# Nanobody design against a plant RNA polymerase subunit

A leucine flanked by lysines, where a loop runs into a strand, marks this site on a DNA-directed RNA polymerase subunit from asterids. The structures and binding effects described here all came from computation, and none was measured in a laboratory.

Target sequence, possibly a single domain: MLQKSITICLLGDFSSKKATKYLVLFSCVTFKPLRGEILDGVVHKILKHGVLLRSGPIENIYLSNQKMSDYKYVPGENPIFMNDKLSKIEKDVVVRFSVIGTKYIKVEREFQAVVSLEGDFLGPVS

Starting nanobody: QVQLVESGGGLVQAGGSLRLSCAASGSLDSIDNIGWYRQAPGKERELVAAIDIGGGLTYYADSVKGRFTISRDNAKNTVYLQMNSLKPEDTAVYYCAARLSYSRPLYWGQGTQVTVSS

Co-folded model of the target and the binder:
């Protein structure tokens, strides 16, 4: 979901006695996924407990193994998740998912989208 | 497109061994992974073992782990299921199946009967 916002910031030289300050006004579009929204994302990391994905400007998307429907972790040098229909979730695969919610991660100073494959027509798409 | 032919089934006593073969033909370079399924009378078909052709990974159901081994002959387009320490509950029709991509339906073989007598 796209949101328009305006950010105002001041620029200054903290070490100068003759400081020049600039007021910079810019308009930007922010991207915040909504609960229930269907998105496509690319898998960039496979963990035993889940998968990390990216979708456009959203770089921190987490899919828990508990929300993967029937996909199960398959360990190895390049691990994957696989279901009983031999469908795979592996690095660089595009996955369609639904957004369950978002949370703020203090350490990374960014939002993490939490997503699910539970529902019709969700899962790997490429 | 892709055709799969299973062989190696038969009657064996409990504790015995069998090796099933799945010979693939057709457009083979598009196969992503191959699995062995089994279906006992009155039960749903279940995945027992799978091999990911591209990644070399193997999967086993808990009920067969340590007893069954899935492998592939690089020189032949054949996937094997070595079944050791067979039990009467392993009695089923065993099917080979191939997946070409996530969006395509599975291609199935016709099945081979495995019967384990007590």
């Amino acid at each position: 979901m796209l949101q328009k916002s305006i950010t105002i910031c001041l620029l200054g030289d903290f070490s100068s006695k003759k400081a020049t300050k600039y007021l910079v006004l810019f308009s930007c579009v922010t991207f915040k996924p909504l609960r229930g929204e269907i998105l496509d994302g690319v898998v960039h990391k496979i963990l035993k407990h889940g998968v990390l994905l990216r979708s456009g400007p959203i770089e921190n998307i987490y899919l828990s193994n508990q929300k993967m429907s029937d996909y199960k972790y398959v360990p190895g040098e390049n691990p994957i998740f696989m279901n009983d229909k031999l469908s795979k979730i592996e690095k660089d695969v595009v996955v369609r998912f639904s957004v369950i919610g978002t949370k703020y991660i203090k350490v990374e100073r960014e939002f993490q989208a939490v997503v699910s494959l539970e529902g019709d027509f969700l899962g790997p798409v490429s | 497109q892709v055709q799969l032919v299973e062989s190696g089934g038969g009657l064996v006593q409990a504790g015995g061994s069998l090796r099933l073969s799945c010979a693939a033909s057709g457009s083979l370079d598009s196969i992503d992974n191959i699995g062995w399924y089994r279906q006992a009378p009155g039960k749903e078909r279940e995945l027992v073992a799978a091999i990911d052709i591209g990644g070399g990974l193997t999967y086993y159901a808990d009920s067969v782990k340590g007893r069954f081994t899935i492998s592939r002959d690089n020189a032949k387009n054949t996937v094997y299921l070595q079944m050791n320490s067979l039990k009467p509950e392993d009695t089923a029709v065993y099917y080979c199946a191939a997946r070409l991509s996530y969006s395509r339906p599975l291609y199935w073989g016709q099945g081979t009967q495995v019967t384990v007598s007590s």

Numbering runs sequentially along each chain and follows no antibody scheme. At the start, binder N33, L47, R99 and L106 surrounded that leucine, target L86. Binder D32 and D52 formed salt bridges with target K88, while binder A50, L57 and Y59 covered a nonpolar patch including target V74, I80 and M82. A script chose the swaps, applying each round to the running best.

## Round 1: N33H + R99W

Take N33H + R99W first: the pair was predicted to hurt binding badly. Binder N33 in CDR1 and R99 in CDR3 had touched target L86 and hydrogen-bonded to the backbone of L86 and K85, respectively. With rings at both positions, no reliable complex emerged. Crowding around the leucine was a plausible cause.

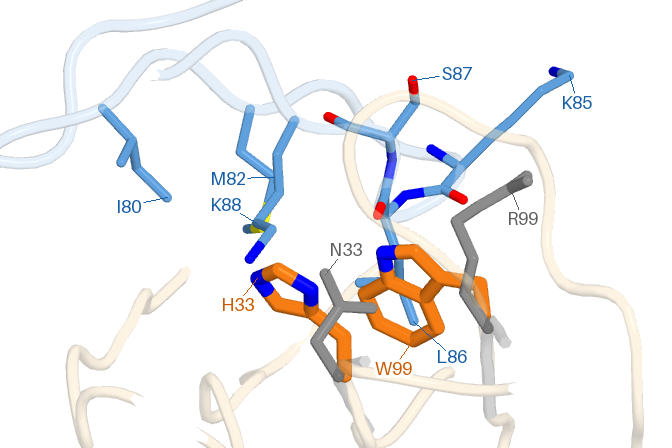
N33H + R99W overlaid on the earlier pose near target K85, L86 and K88, with old side chains gray, new ones orange and target residues blue. In every panel, a dashed line is a polar contact in that particular model; the text counts only contacts that most of the models share.

## Round 2: R99K + Y102G

With R99K + Y102G, the complex was expected to be more stable, and this became the running best. Binder K99 kept the contact with target L86 but gave up arginine's hydrogen bond to K85 and its contact with S87. Also in CDR3, G102 lost tyrosine's contact with target S126. Lost contacts did not explain the gain, though a slimmer, more flexible loop may have settled more easily.

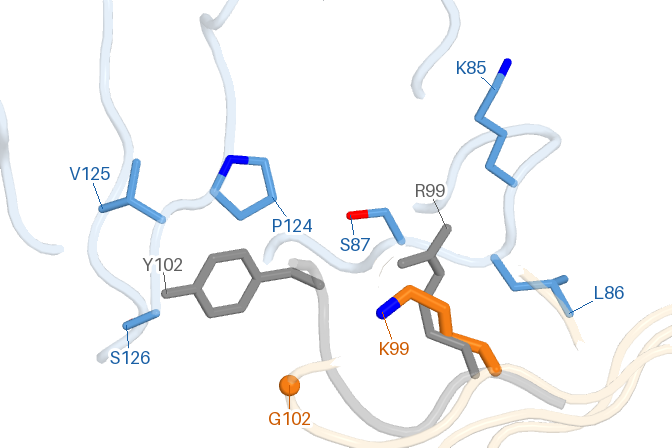
R99K + Y102G with target K85, L86, S87 and S126.

## Round 3: D52Q + K99M

Once D52Q + K99M was present, the binder's predicted hold loosened sharply. Binder D52 in CDR2 had paired with target K88, and K99 had rested on L86. Both replacements were uncharged, and the variant could not be placed with confidence. Which swap was responsible remained unclear.

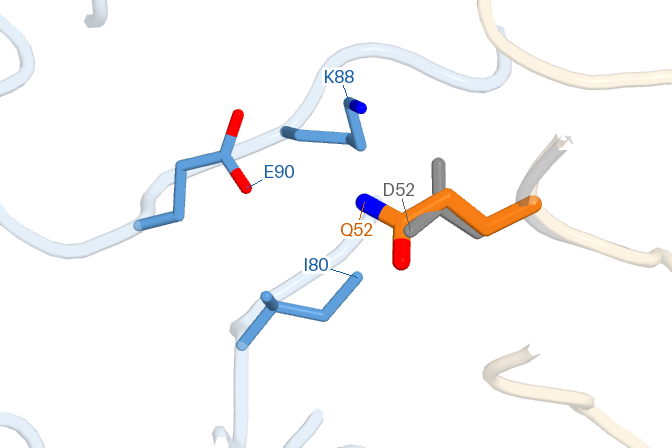
D52Q overlaid on the earlier pose near target I80, K88 and E90.

## Round 4: I34L + G35Y

Computed against the running best, I34L + G35Y was strongly negative for binding. Both binder positions, in CDR1, had only grazed target L86, and the variant had no dependable pose. Leucine was a conservative change, so the tyrosine replacing a glycine was the likelier source of a clash.

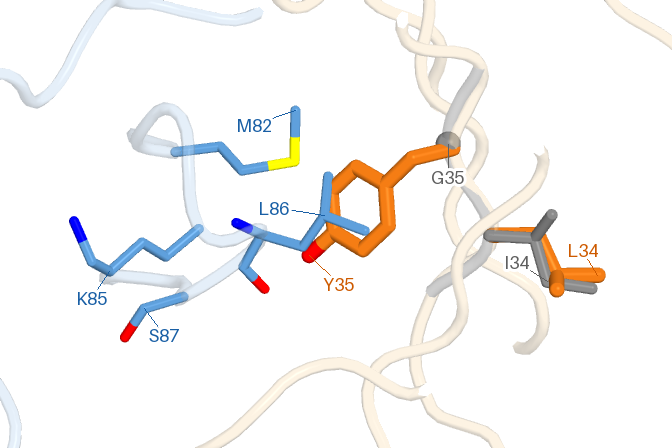
I34L + G35Y overlaid on the earlier pose near target M82 and L86.

## Round 5: I34M + L57R

There was reason to expect that I34M + L57R made binding neither stronger nor weaker. Binder M34 still only brushed target L86. In CDR2, L57 had lain against target V74, P79 and I80; R57 kept I80, hydrogen-bonded to the N78 backbone and formed a salt bridge with E90, but approached the like charge of K88.

Elsewhere, binder D32 regained a salt bridge to target K88 and K99 reached S87, while N33 lost its packing on L86. Gains and losses apparently balanced, and the swaps were not kept.

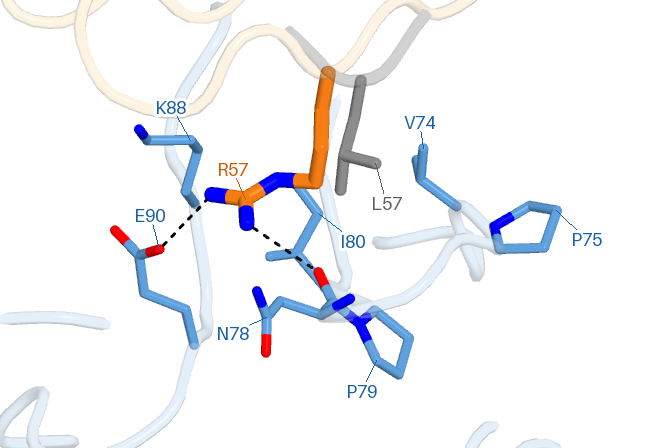
L57R with target V74, N78, I80, K88 and E90.

## Round 6: L106Y

Here is what L106Y did in the model: it lowered affinity greatly. Binder L106 in CDR3 had nestled against target K85 and L86, and tyrosine left no trustworthy pose. This lone swap suggested that the spot suited a compact aliphatic side chain better than a long, polar-tipped ring.

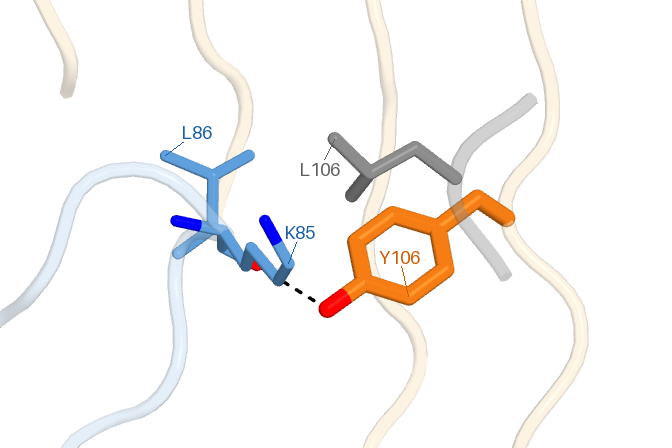
L106Y with target K85 and L86.

## Round 7: G35I + L106Q

G35I + L106Q was predicted to do serious harm to binding. Isoleucine added branched bulk at binder 35, near target L86, while glutamine put a polar amide where L106 had met target K85 and L86. Either could have accounted for the lack of a well-defined complex.

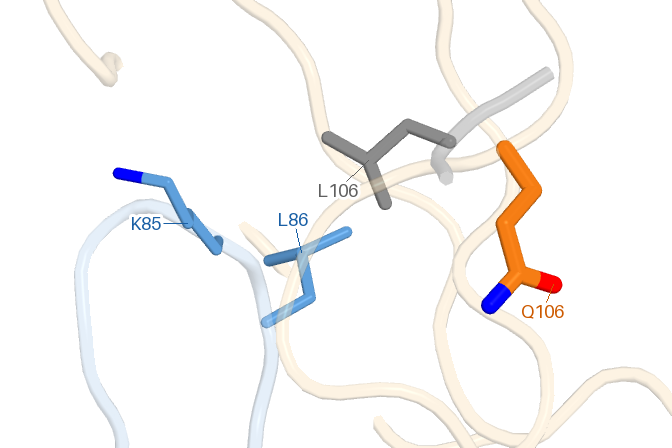
L106Q overlaid on the earlier pose near target K85 and L86.

## Round 8: N33W + L57Y

When the binder acquired N33W + L57Y, the modelled complex became far less stable. Large rings replaced binder N33, beside target L86, and L57, on the V74 and I80 patch. No clear binding mode remained. As in round 1, a ring at 33 was suspect but had not been tested alone.

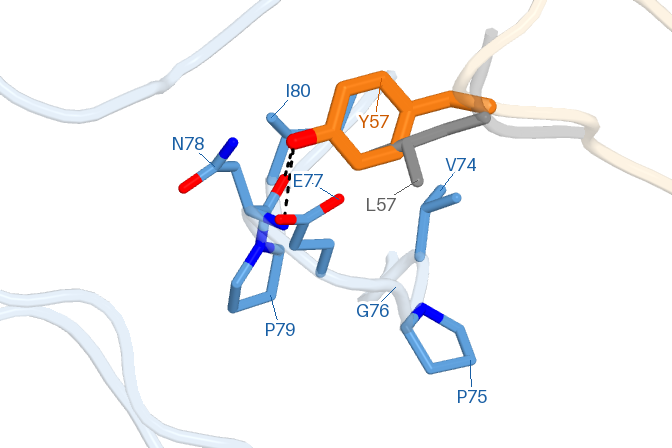
L57Y with target V74, P79 and I80.

## Round 9: K99R

With K99R in place, the binder's hold was predicted to slacken greatly. Binder K99 had leaned on target L86, and restoring arginine gave no reliable pose despite preserving the charge. Lysine therefore mattered when position 102 was glycine. Since arginine had been accommodated alongside Y102 at the start, the preference probably depended on the rest of CDR3.

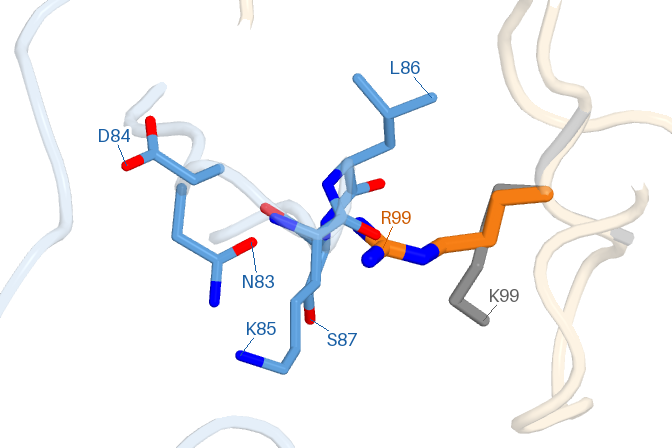
K99R overlaid on the earlier pose near target K85, L86 and S87.

## Round 10: G35A + Y59N

Compared with the running best, G35A + Y59N was computed to be very unfavorable. Binder Y59 in CDR2 had covered target V74 and M82, which a small, polar asparagine would do poorly. Alanine also added a methyl at binder 35, near target L86. The pose became uncertain, and the two effects could not be separated.

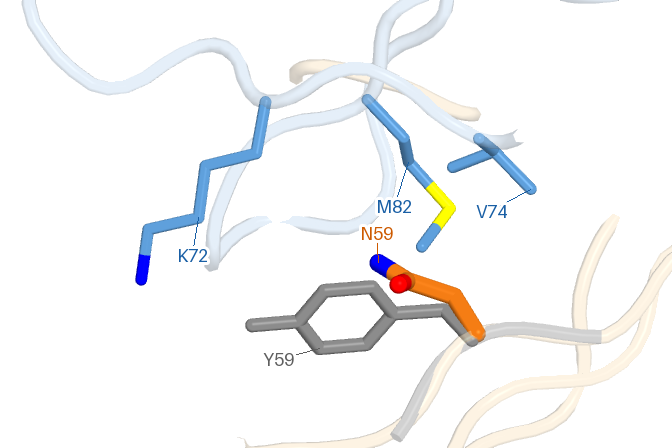
Y59N overlaid on the earlier pose near target K72, V74 and M82.

## Round 11: T58V

T58V was expected to leave binding about as strong as before. Threonine and valine are similar in shape, and at this CDR2 position both only skimmed target V74. Small shifts included binder D32 pairing with target K88 and Y37 packing on D84, while A50 left M82 and L57 left P79. The swap was not carried forward.

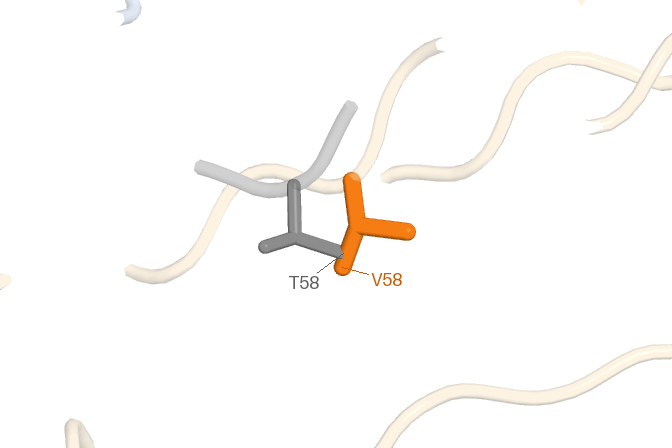
T58V, with no target residue close enough to be drawn.

## Round 12: G35P

G35P lowered the predicted affinity. Binder G35 had lightly touched target L86; P35 made no consistent contact, and the nanobody adopted a different pose. Proline restricts the backbone and removes its amide hydrogen, which may have distorted the binding face. Every replacement at 35 had accompanied a loss, though only this one was tested alone.

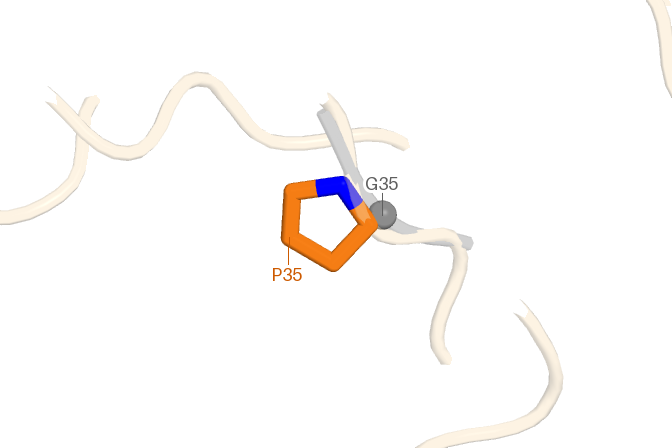
G35P with the old binder overlaid on the new pose and no target residue close enough to be drawn.

## Round 13: L57R

Consider L57R by itself: it made little difference to predicted binding. As in round 5, binder R57 traded target V74 and P79 for a hydrogen bond to the N78 backbone and a salt bridge with E90, staying on I80 and near the positive K88. Binder D32 again paired with K88. The polar contacts seemed only to repay the lost packing, so leucine stayed.

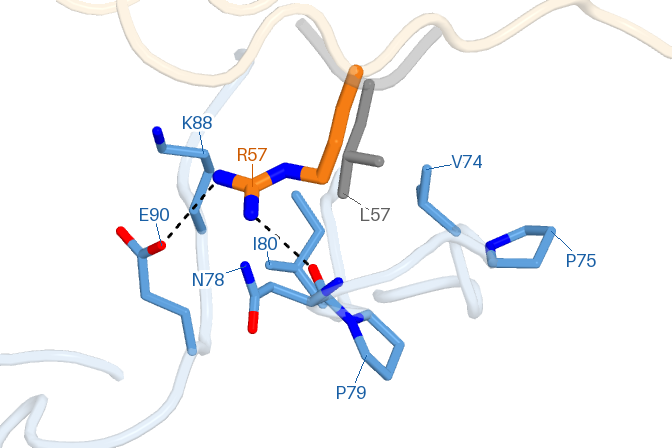
L57R with target V74, N78, P79, I80, K88 and E90.

## Round 14: G35R + Y59R

A binder carrying G35R + Y59R was expected to form a much less stable complex. One arginine filled the glycine position near target L86, and the other replaced the ring covering target V74 and M82. No convincing pose was found. Crowding, lost packing or added positive charge facing a lysine-rich site could each have contributed.

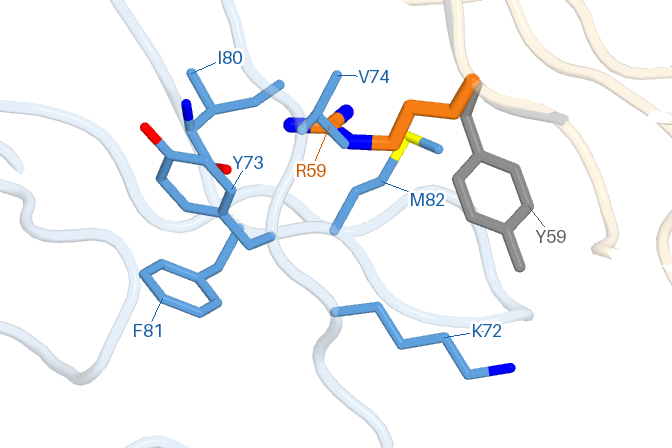
Y59R overlaid on the earlier pose near target K72, V74 and M82.

## Round 15: L57I + L106F

Given L57I + L106F, the modelled grip weakened drastically. Both swaps stayed hydrophobic, yet the complex could not be resolved with confidence. Isoleucine moved the branch point of the binder residue facing target V74 and I80, while phenylalanine put a ring against target K85 and L86. Round 6 made the ring the likelier cause, without clearing isoleucine.

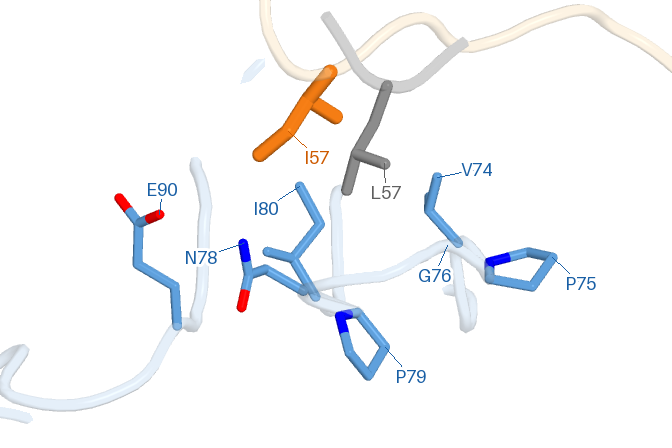
L57I with target V74, P79 and I80.

## Round 16: N33V

Computed against the running best, N33V was positive for binding and was carried forward. Binder V33 gave up asparagine's hydrogen bond to the target L86 backbone but packed against both L86 and K88, and binder D32 regained its salt bridge with K88. A small nonpolar side chain apparently fitted the leucine and the lysine's hydrocarbon stem well enough to outweigh the lost bond.

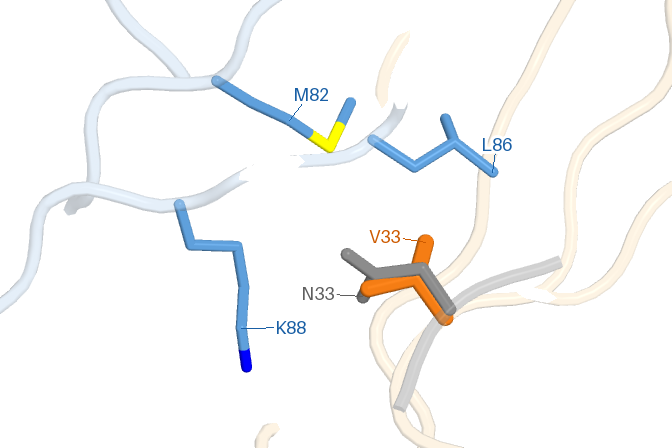
N33V with target M82, L86 and K88.

## Round 17: D52V + S101K

There was reason to expect stronger binding from D52V + S101K, which became the running best. Binder D52 had formed a salt bridge with target K88 but sat close to the like charge of E90. V52 packed on K88 instead, and framework L47 gained contact with target D84.

Binder position 101 in CDR3 had no lasting target contact as serine or lysine. Relief of repulsion and new packing at 52 offered a plausible explanation, but neither swap was tested alone.

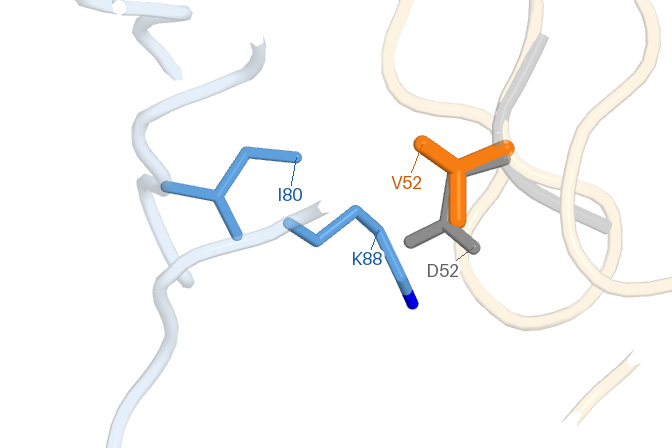
D52V with target I80 and K88.

## Round 18: V33W

In the model, V33W cut affinity steeply. Binder V33 had fitted against target L86 and K88, whereas tryptophan left no credible pose. This single swap supported the suspicion from rounds 1 and 8 that position 33 lacked room for a ring.

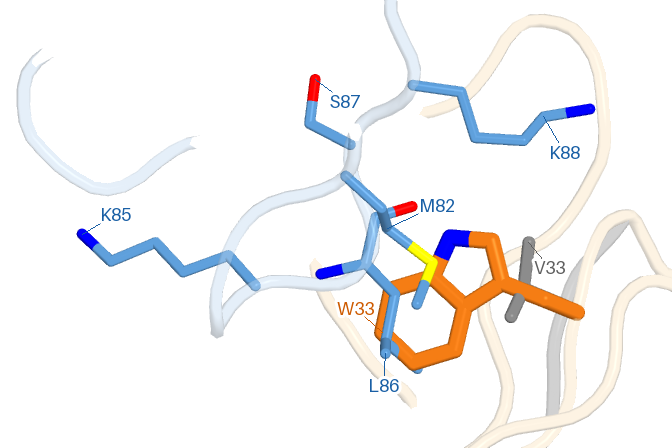
V33W overlaid on the earlier pose near target M82, L86 and K88.

## The overall best design

The best design came from round 17 and carried N33V + D52V + R99K + S101K + Y102G. It was predicted to bind far better than the starting nanobody, with a confidently modelled interface.

Final sequence: QVQLVESGGGLVQAGGSLRLSCAASGSLDSIDVIGWYRQAPGKERELVAAIVIGGGLTYYADSVKGRFTISRDNAKNTVYLQMNSLKPEDTAVYYCAAKLKGSRPLYWGQGTQVTVSS

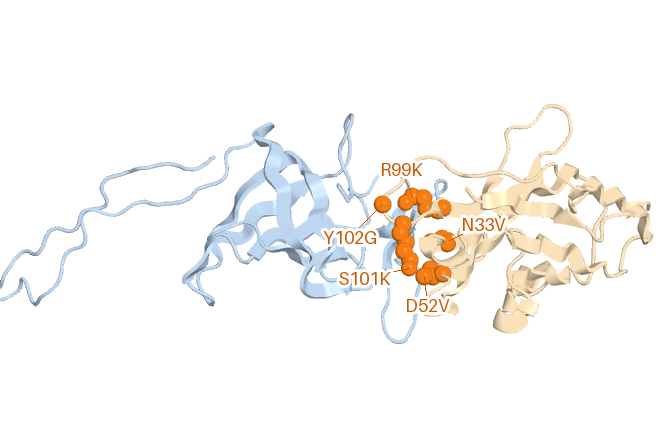
The final complex, with the target pale blue, the binder pale orange and side chains that differ from the start as orange spheres.

## What this target wants

The predictions favored a close, largely nonpolar fit around target L86: small, branched V33, leucine at 106, and lysine at 99 alongside G102. Binder framework Y37 and L47 completed that enclosure, with Y37 also hydrogen-bonding to the target D84 backbone. Target K88 was served by a salt bridge from binder D32 and packing from V33 and V52, although V52 was assessed only together with K101.

On the neighboring patch, binder A50 met target M82, L57 covered V74, G76 and I80, and Y59 lay across K72, V74 and M82 while hydrogen-bonding to K72. Arginine at 57 and valine at 58 were tolerated without predicted benefit.

The predictions argued most directly against tryptophan at binder 33, tyrosine at 106, proline at 35 and arginine at 99 with G102. Paired swaps gave weaker grounds for avoiding any side chain at 35, other replacements at 106, and loss of the ring at 59.